Interface edits in a nanobody modelled against archaeal 50S ribosomal protein L18e

The target was 50S ribosomal protein L18e from Archaea: MVKGPEDIRTIEAIKTLTAGKTAQKSKMFGLLAKTLKAPRRARPSINLDKISRFSQPKSVVVIAGKVLGAGKLSHPVDIVALTFSEQATKKIEDAGGAARDFKWLVKNGSKGVILLK

Starting nanobody (numbered sequentially along the chain): DVQLVESGGGLVNPGGSLRLSCAASGRTFSIEGSGWFRQAPGKEREFVVAIDRDGSTLDAVSLEGRFTISRDNAKNTVYLQINSLRPEDTAVYYCASRVGRVPYGMAPPGNYDYWGQGTLVTVSS

In silico complex, binder last:
Amino acid sequence: MVKGPEDIRTIEAIKTLTAGKTAQKSKMFGLLAKTLKAPRRARPSINLDKISRFSQPKSVVVIAGKVLGAGKLSHPVDIVALTFSEQATKKIEDAGGAARDFKWLVKNGSKGVILLK
Amino acid sequence: DVQLVESGGGLVNPGGSLRLSCAASGRTFSIEGSGWFRQAPGKEREFVVAIDRDGSTLDAVSLEGRFTISRDNAKNTVYLQINSLRPEDTAVYYCASRVGRVPYGMAPPGNYDYWGQGTLVTVSS
């Protein structure tokens, strides 16, 4: 099978989380890495309206999958995910938040971070 | 009105597992989401996990995936599966539900309308 850019992104995210698990002795990063190794359809795809409902201003929300751009994000949120649609990235930034990768999450740590599935 | 009754608490060994139940009665059709919170002595009530009507879940990342919420709609019951129990998990565990119009966020305890009396989980050697 031909590997695309999303496969490379997934491999890099798994590598980052695995290194963070070891360096910070955090089972959560290991669990996230394991989730990303699962088949693509077992990983969540979550729209912005759901993220908005589950989060507060300045929350850090992790999705072990893809963020889709449907709905509105009504407050600033740092969102960590494998991939973001172009529409999602724009709406996140317009709301004052940021689309983040898993390198950022490892540096940020797990305190106060919520996982949405 | 919604009434919530937790059960399943008790004394468990470190490394063990426990399943808590939260049975809802009354106007259960109005429940838009449910959550589990815990409170250790001398500490503030802490968010653990939540589930909305659609089945999406929200977990506190600091709890390292050891807590899983699930729901059985036929029984109007929400469950909390706790694995790899540690002494730090000793707390009173509360079930909460929210109805009607819902403020942003499922982690703040102030966003929940109904609460159970709680069930004590004690983790010892």
């Amino acid at each position: 099978m031909v590997k695309g850019p999303e496969d490379i992104r997934t491999i890099e995210a798994i590598k980052t989380l695995t290194a963070g698990k070891t360096a910070q002795k955090s089972k959560m990063f290991g669990l996230l890495a394991k989730t990303l190794k699962a088949p693509r359809r077992a990983r969540p795809s979550i729209n912005l309206d759901k993220i908005s409902r589950f989060s507060q201003p300045k929350s850090v929300v992790v999705i072990a999958g893809k963020v889709l751009g449907a709905g509105k994000l009504s407050h600033p949120v740092d969102i960590v995910a494998l991939t973001f649609s172009e529409q999602a990235t724009k709406k996140i930034e317009d709301a004052g938040g940021a689309a983040r990768d898993f390198k950022w999450l490892v540096k940020n740590g797990s305190k106060g971070v919520i996982l949405l599935k | 009105d919604v009434q919530l009754v937790e059960s399943g608490g008790g004394l468990v060994n470190p490394g063990g597992s426990l399943r808590l139940s939260c049975a809802a009665s009354g106007r259960t059709f109005s429940i838009e989401g449910s959550g589990w919170f815990r409170q250790a002595p001398g500490k503030e009530r802490e968010f653990v996990v939540a589930i909305d009507r659609d089945g999406s879940t929200l977990d506190a990342v600091s709890l390292e995936g050891r807590f899983t919420i699930s729901r059985d709609n036929a029984k109007n019951t929400v469950y909390l599966q706790i694995n790899s129990l540690r002494p730090e998990d000793t707390a009173v565990y509360y079930c909460a539900s929210r109805v009607g119009r819902v403020p942003y966020g499922m982690a703040p305890p102030g966003n929940y309308d109904y609460w159970g009396q709680g069930t004590l989980v004690t983790v010892s050697s």

All structures and effects described here were computed from models of the binding interface, not measured.

Mutant 1. The main finding for D59Y/Y104N was a greatly weakened predicted interaction. In the parent sequence, binder D59 in CDR2 formed a backbone hydrogen bond with target L115 and a salt bridge with target K117. Binder Y104 in CDR3 lay against target S52, S74 and H75 and hydrogen-bonded to S74. The mutant could not be placed reliably, and neither edit could be singled out.

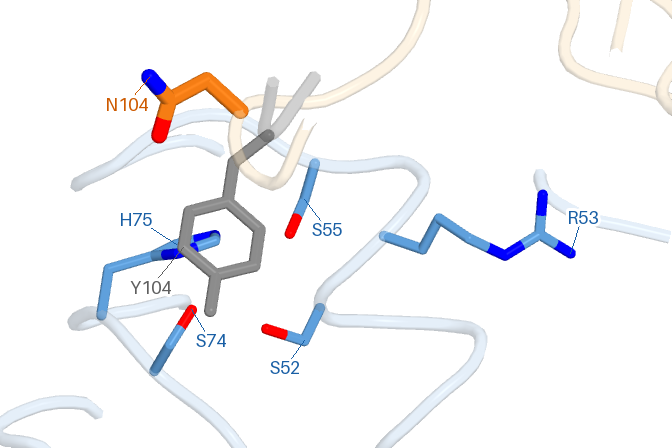
Binder edit Y104N, with the old side chain in gray, the new one in orange and target S52, R53, S55, S74 and H75 in blue. Only one of the repeated predictions is pictured each time, with dashes for its possible hydrogen bonds; only those that persist from model to model count as bonds in the text.

Mutant 2. With T57A/Y104L present, the binder's modelled hold loosened. Binder A57 kept the backbone hydrogen bond to target K117, which needs no threonine side chain. Binder L104 retained contact only with target H75 and, lacking a polar group, no longer hydrogen-bonded to target S74. That loss was a plausible cause, although T57A may also have contributed.

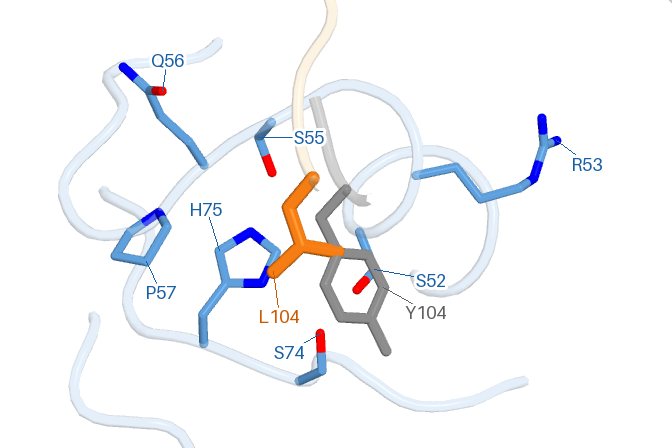
Binder edit Y104L beside target S52, R53, S74 and H75.

Mutant 3. Prediction placed L58W/Y104T far below the parent sequence. Binder L58 had rested on a hydrophobic patch of target F54, I114 and L116. Tryptophan may have been too bulky there, and threonine may have missed the target S74 and H75 contacts of binder Y104, but no dependable binding arrangement emerged to test either idea.

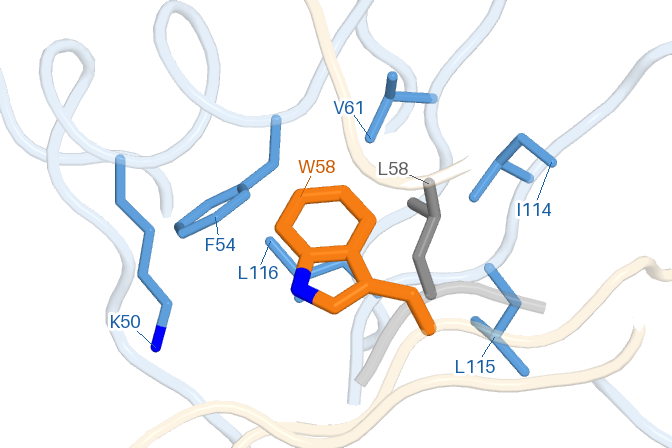
Binder edit L58W with target K50, F54, I114, L115 and L116.

Mutant 4. The key result for S56R/G105R was a much weaker computed interaction. Binder S56 had hydrogen-bonded to target K50 and touched F54, while binder G105 had bonded to the backbone of target R53 and S55. The mutant's position was uncertain. Long, positive side chains probably suited neither small site, each lying beside a basic target residue.

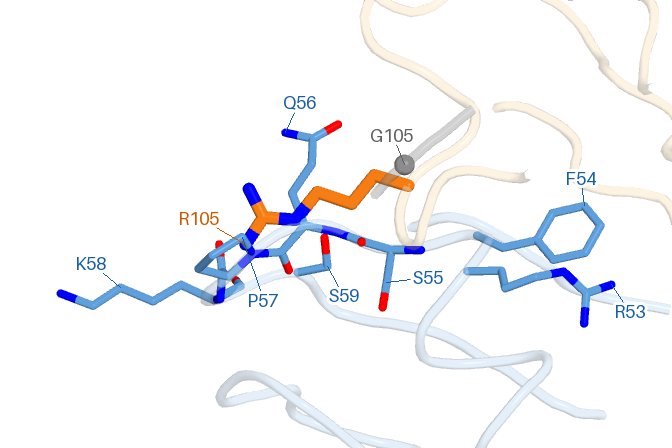
Binder edit G105R, overlaid on the parent's pose, with target R53, F54, S55 and Q56.

Mutant 5. With D59Q/P108V in place, the predicted hold tightened, and this mutant became the parent sequence. Binder Q59 gave up the salt bridge to target K117 but kept the backbone bond to target L115 and now also packed against that leucine. Binder V108 contacted target Q56, as proline had. Added packing may have outweighed the lost charge pair, although the edits were not tested separately.

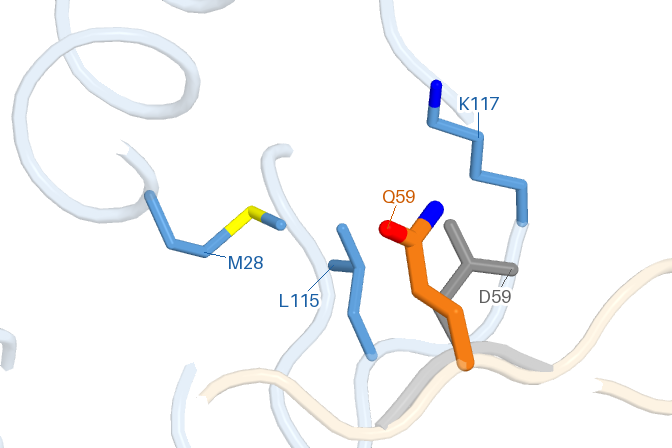
Binder edit D59Q with target M28, L115 and K117.

Mutant 6. Modelling ranked R98Y/G105P far beneath the parent sequence and gave no trustworthy complex. Binder R98 had only grazed target R53, whereas binder G105 had hydrogen-bonded to the main chain of target R53 and S55. Proline lacks an amide hydrogen and restricts backbone shape, so it may have disrupted that pairing.

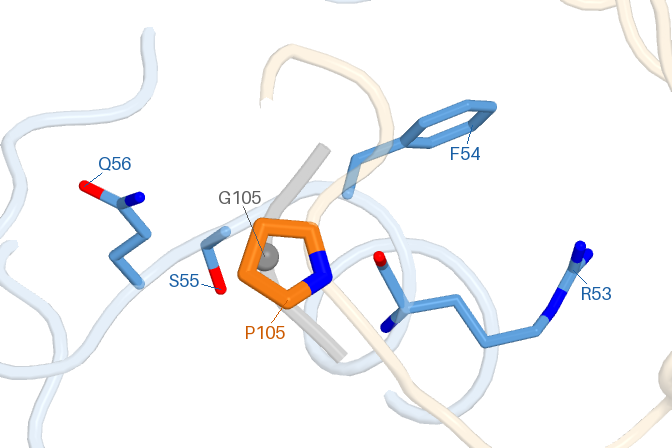
Binder edit G105P near target R53, F54, S55 and Q56.

Mutant 7. The notable effect of S56G/T57D was a sharp weakening of the predicted interaction. Glycine removed the hydroxyl of binder S56, a hydrogen-bond partner of target K50. Aspartate replaced binder T57, whose backbone had paired with target K117. Both new residues favor extended strands less, which may have mattered, but the mutant's contacts could not be assigned.

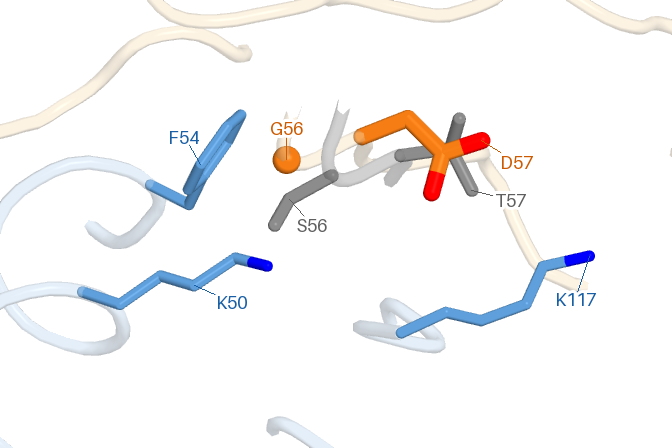
Binder edits S56G/T57D with target K50, F54 and K117.

Mutant 8. Once D52W/T57F was present, the computed hold loosened greatly. Binder W52 still touched target F54 but could not form the salt bridge to R53, while binder F57 kept its backbone bond and added packing with target K117. Elsewhere, binder D54 lost its salt bridge to target K50, and binder M106 its backbone bond to target F54. New contacts from binder S62 to target S110 and binder A107 to target I114 suggested a shifted fit.

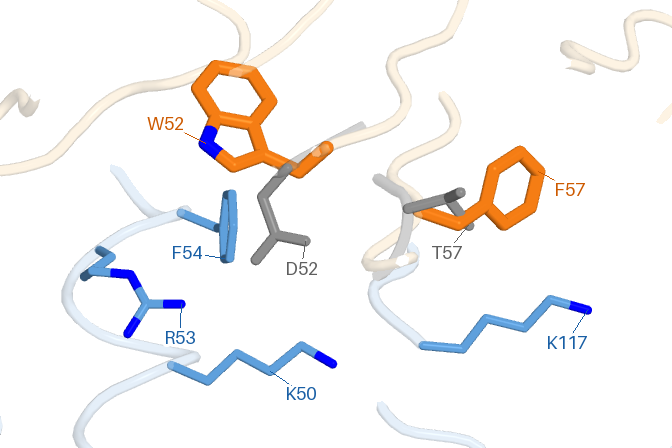
Binder edits D52W/T57F with target K50, R53, F54 and K117.

Mutant 9. The calculations put Y104R/G105A far below the parent sequence, in which binder Y104 by now touched only target H75. Binder R104 merely brushed the like-charged target R53. Binder A105 touched target S55 but lost glycine's backbone bonds, and neighboring M106 lost its bond to target F54. Even a methyl group may have been too much for this loop, though the arginine could also have displaced it.

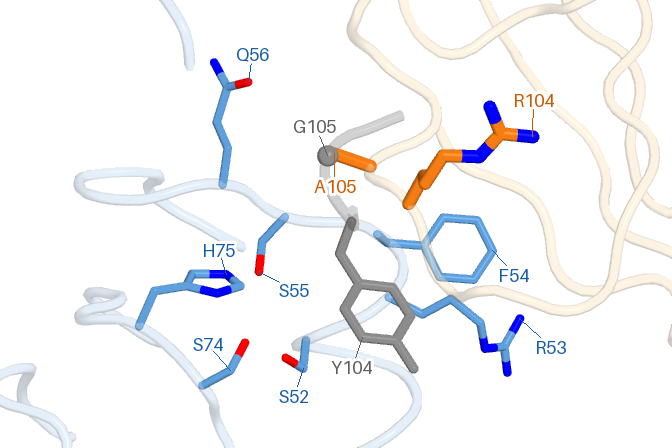
Binder edits Y104R/G105A with target R53, F54, S55, S74 and H75.

Mutant 10. The main finding for D54E/Y104N was a stronger predicted interaction, and both edits were carried forward. Binder E54 preserved the salt bridge to target K50. Where tyrosine had reached only target H75, binder N104 contacted target S52, R53 and H75 and hydrogen-bonded to S74, suggesting that a compact amide suited this polar surface. Y104N had also appeared in mutant 1, so that loss probably reflected D59Y or the different background.

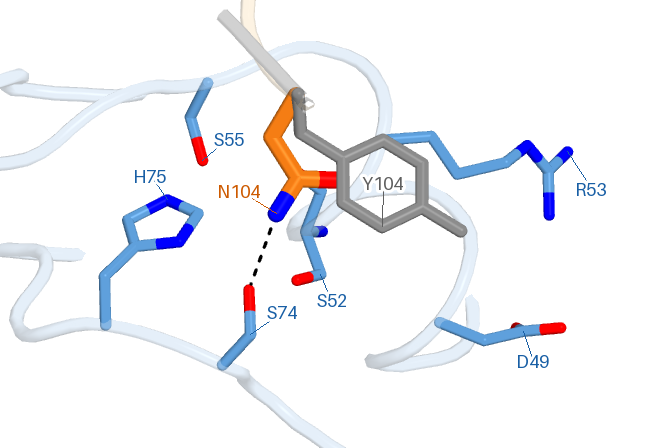
Binder edit Y104N with target D49, S52, R53, S74 and H75.

Mutant 11. With E54D/G100D present, the modelled hold tightened, giving a new parent sequence. The restored binder D54 formed salt bridges with target R53 as well as K50. Binder D100 made no persistent target contact, but nearby R101 and P103 gained packing against target R53 and S52, respectively. Since position 54 had simply reverted, D100 may have helped indirectly, by shaping CDR3 or adding negative charge near a basic surface.

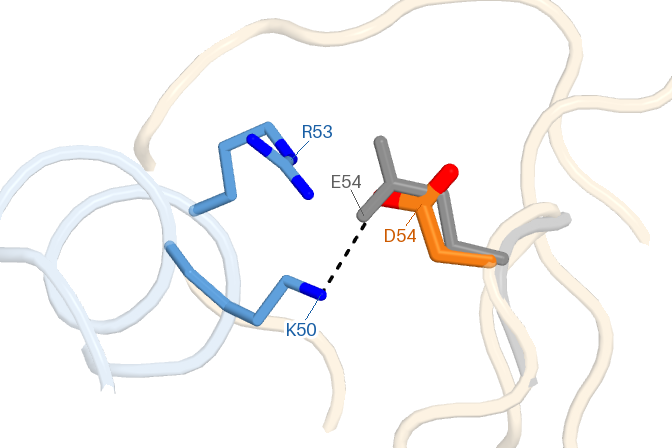
Binder edit E54D with target K50 and R53.

Mutant 12. Prediction placed T57A/P103G far beneath the parent sequence. Binder A57 again kept its backbone bond to target K117. Binder P103 had nestled against target S52 and R53 while its backbone hydrogen-bonded to target S74 and H75, whereas glycine only skimmed R53. The rigid ring probably both supplied packing and held the loop in position.

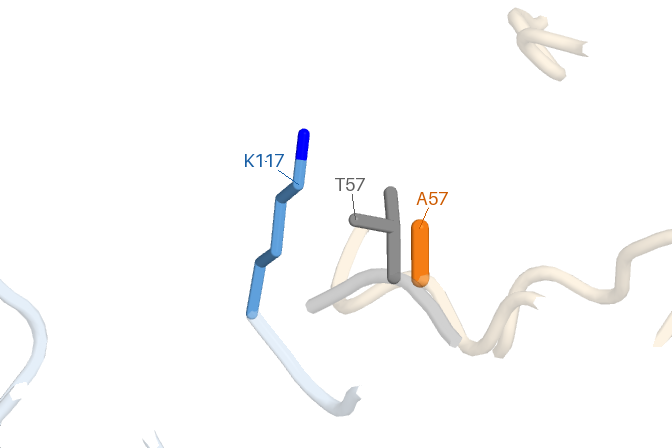
Binder edit T57A beside target K117.

Mutant 13. The key result for Q59D/G110S was a greatly weakened computed interaction. Binder D59 recovered the salt bridge to target K117 but lost its packing with L115, and binder position 110 still had no stable target contact. Binder D54 also lost its bridge to target R53, and binder P103 its contact with target S52. Together with mutant 5, this pointed to a preference for glutamine at 59, although each comparison included another edit.

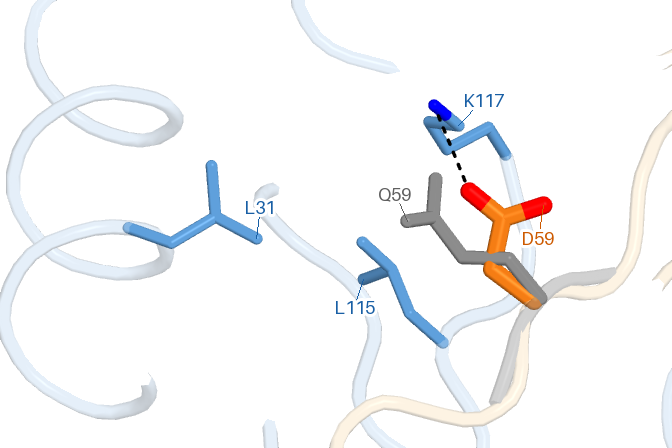
Binder edit Q59D with target L31, L115 and K117.

Mutant 14. With P103V/G105I in place, the predicted hold loosened severely, and no reliable placement was found. Binder P103 and G105 had together fastened CDR3 around target S52, R53 and S55. Branched side chains offer neither proline's constraint nor glycine's backbone freedom, so the loop may have been unable to keep its shape.

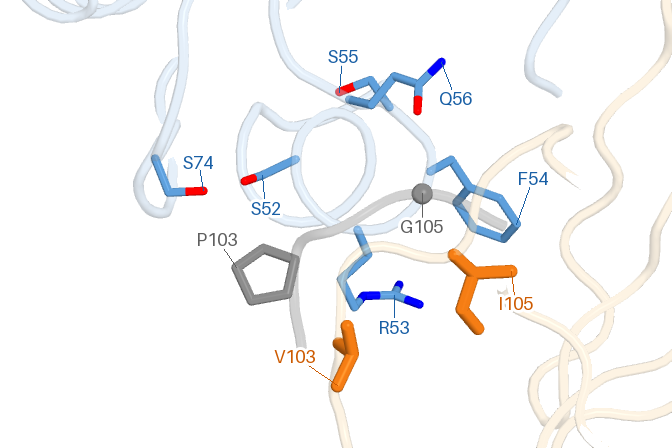
Binder edits P103V/G105I with target S52, R53, F54, S55 and S74.

Mutant 15. Modelling ranked S56T/V108P far below the parent sequence. Binder T56 kept serine's hydrogen bond to target K50 and its packing with K50 and F54, and also reached target L116. Binder P108 touched target Q56, as valine had. The contacts did not explain so large a decline.

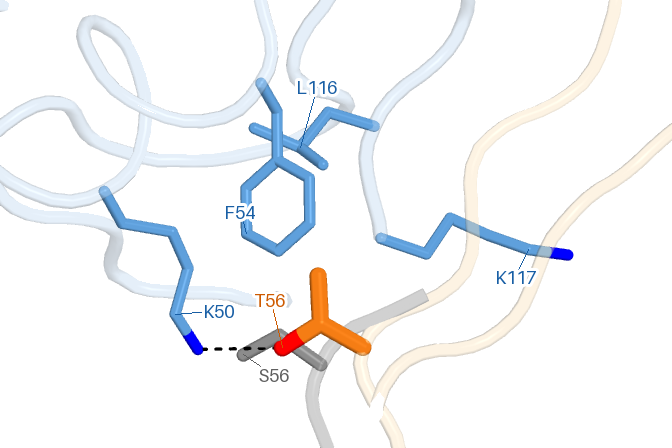
Binder edit S56T with target K50, F54, L116 and K117.

Mutant 16. The notable effect of D52E/L58G was a much weaker predicted interaction. Binder E52 kept the salt bridge to target R53, but binder G58 scarcely reached the F54, I114 and L116 patch that leucine had covered on the target. Target F54 also lost its packing with binder S56 and its backbone bond to binder M106. Removal of the leucine was the likelier cause, and new contacts from binder P103 and N104 did not compensate.

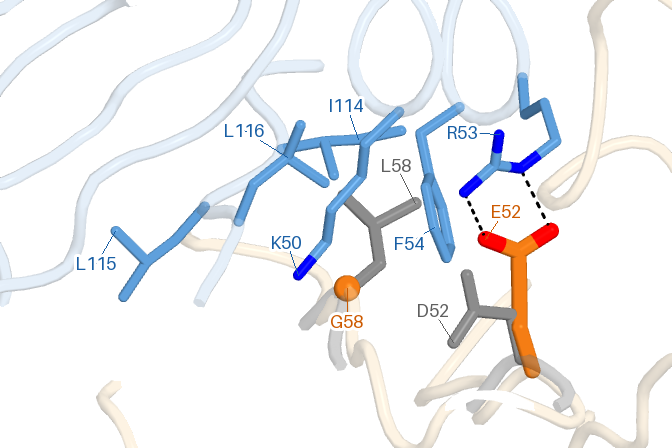
Binder edits D52E/L58G with target R53, F54, I114, L115 and L116.

Mutant 17. Once D52Y/S56I was present, the computed hold slackened greatly. The edits removed the charge that paired binder D52 with target R53 and the hydroxyl of binder S56 beside target K50. The models gave no convincing complex, but larger, less polar residues seemed ill-suited to this basic surface despite the adjacent target F54.

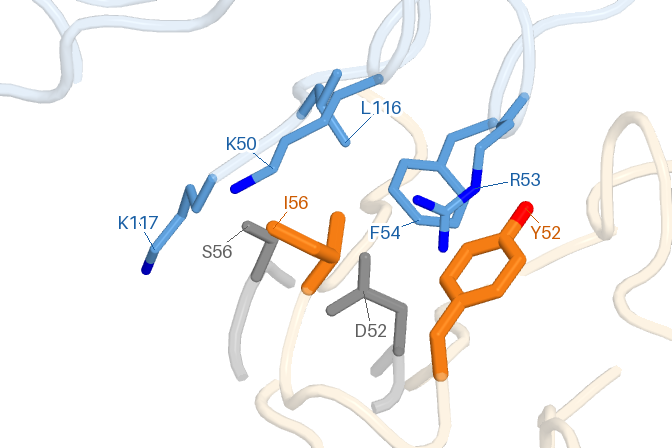
Binder edits D52Y/S56I with target K50, R53, F54, L116 and K117.

Mutant 18. The calculations put S56P/P103G far beneath the parent sequence. Binder P56 still touched target F54 but no longer engaged target K50, which also lost its salt bridge to binder D54. Binder G103 kept none of proline's contacts, although N104 gained one with target H75. Both CDR2 and CDR3 thus appeared to lose support.

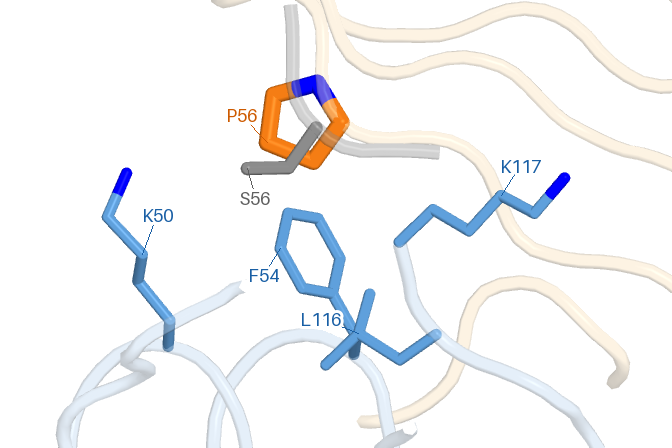
Binder edit S56P with target K50, F54, L116 and K117.

The best design was mutant 11, which carried D59Q/G100D/Y104N/P108V and was predicted to bind far better than the starting nanobody: DVQLVESGGGLVNPGGSLRLSCAASGRTFSIEGSGWFRQAPGKEREFVVAIDRDGSTLQAVSLEGRFTISRDNAKNTVYLQINSLRPEDTAVYYCASRVDRVPNGMAVPGNYDYWGQGTLVTVSS

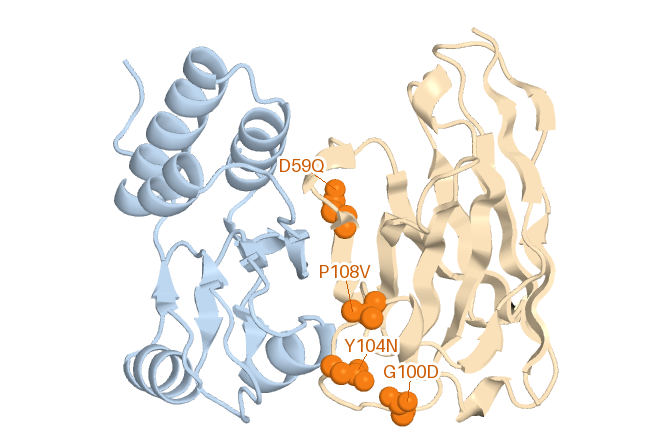
The whole final complex, with the target in pale blue, the binder in pale orange and the D59Q/G100D/Y104N/P108V side chains as orange spheres.

Overall, the predictions favored a binder that paired with the target's backbone in two regions. Binder T57, Q59 and framework V61 ran along target K117, L115 and V113, while binder G105 and M106 followed target R53 to S55. Between them, a medium-sized hydrophobic residue, binder L58, covered target F54, I114 and L116. The basic target residues K50 and R53 were best met by short acidic side chains at binder 52 and 54 and a small hydroxyl-bearing serine at 56.

In the binder's CDR3, the models favored a rigid proline at 103 and glycine at 105. They also favored the combination of Q59, which packed against target L115, V108 beside target Q56, D100 and N104. None of these edits was tested alone, and neither D100 nor N104 was a steady contact in the final model.

The predictions argued against aromatic residues at binder 52, a much larger or smaller residue at 58, and replacement of S56, P103 or G105, always on the evidence of paired edits. Contacts alone were an incomplete guide, since mutants that regained a salt bridge or added packing could still be predicted to bind far more weakly.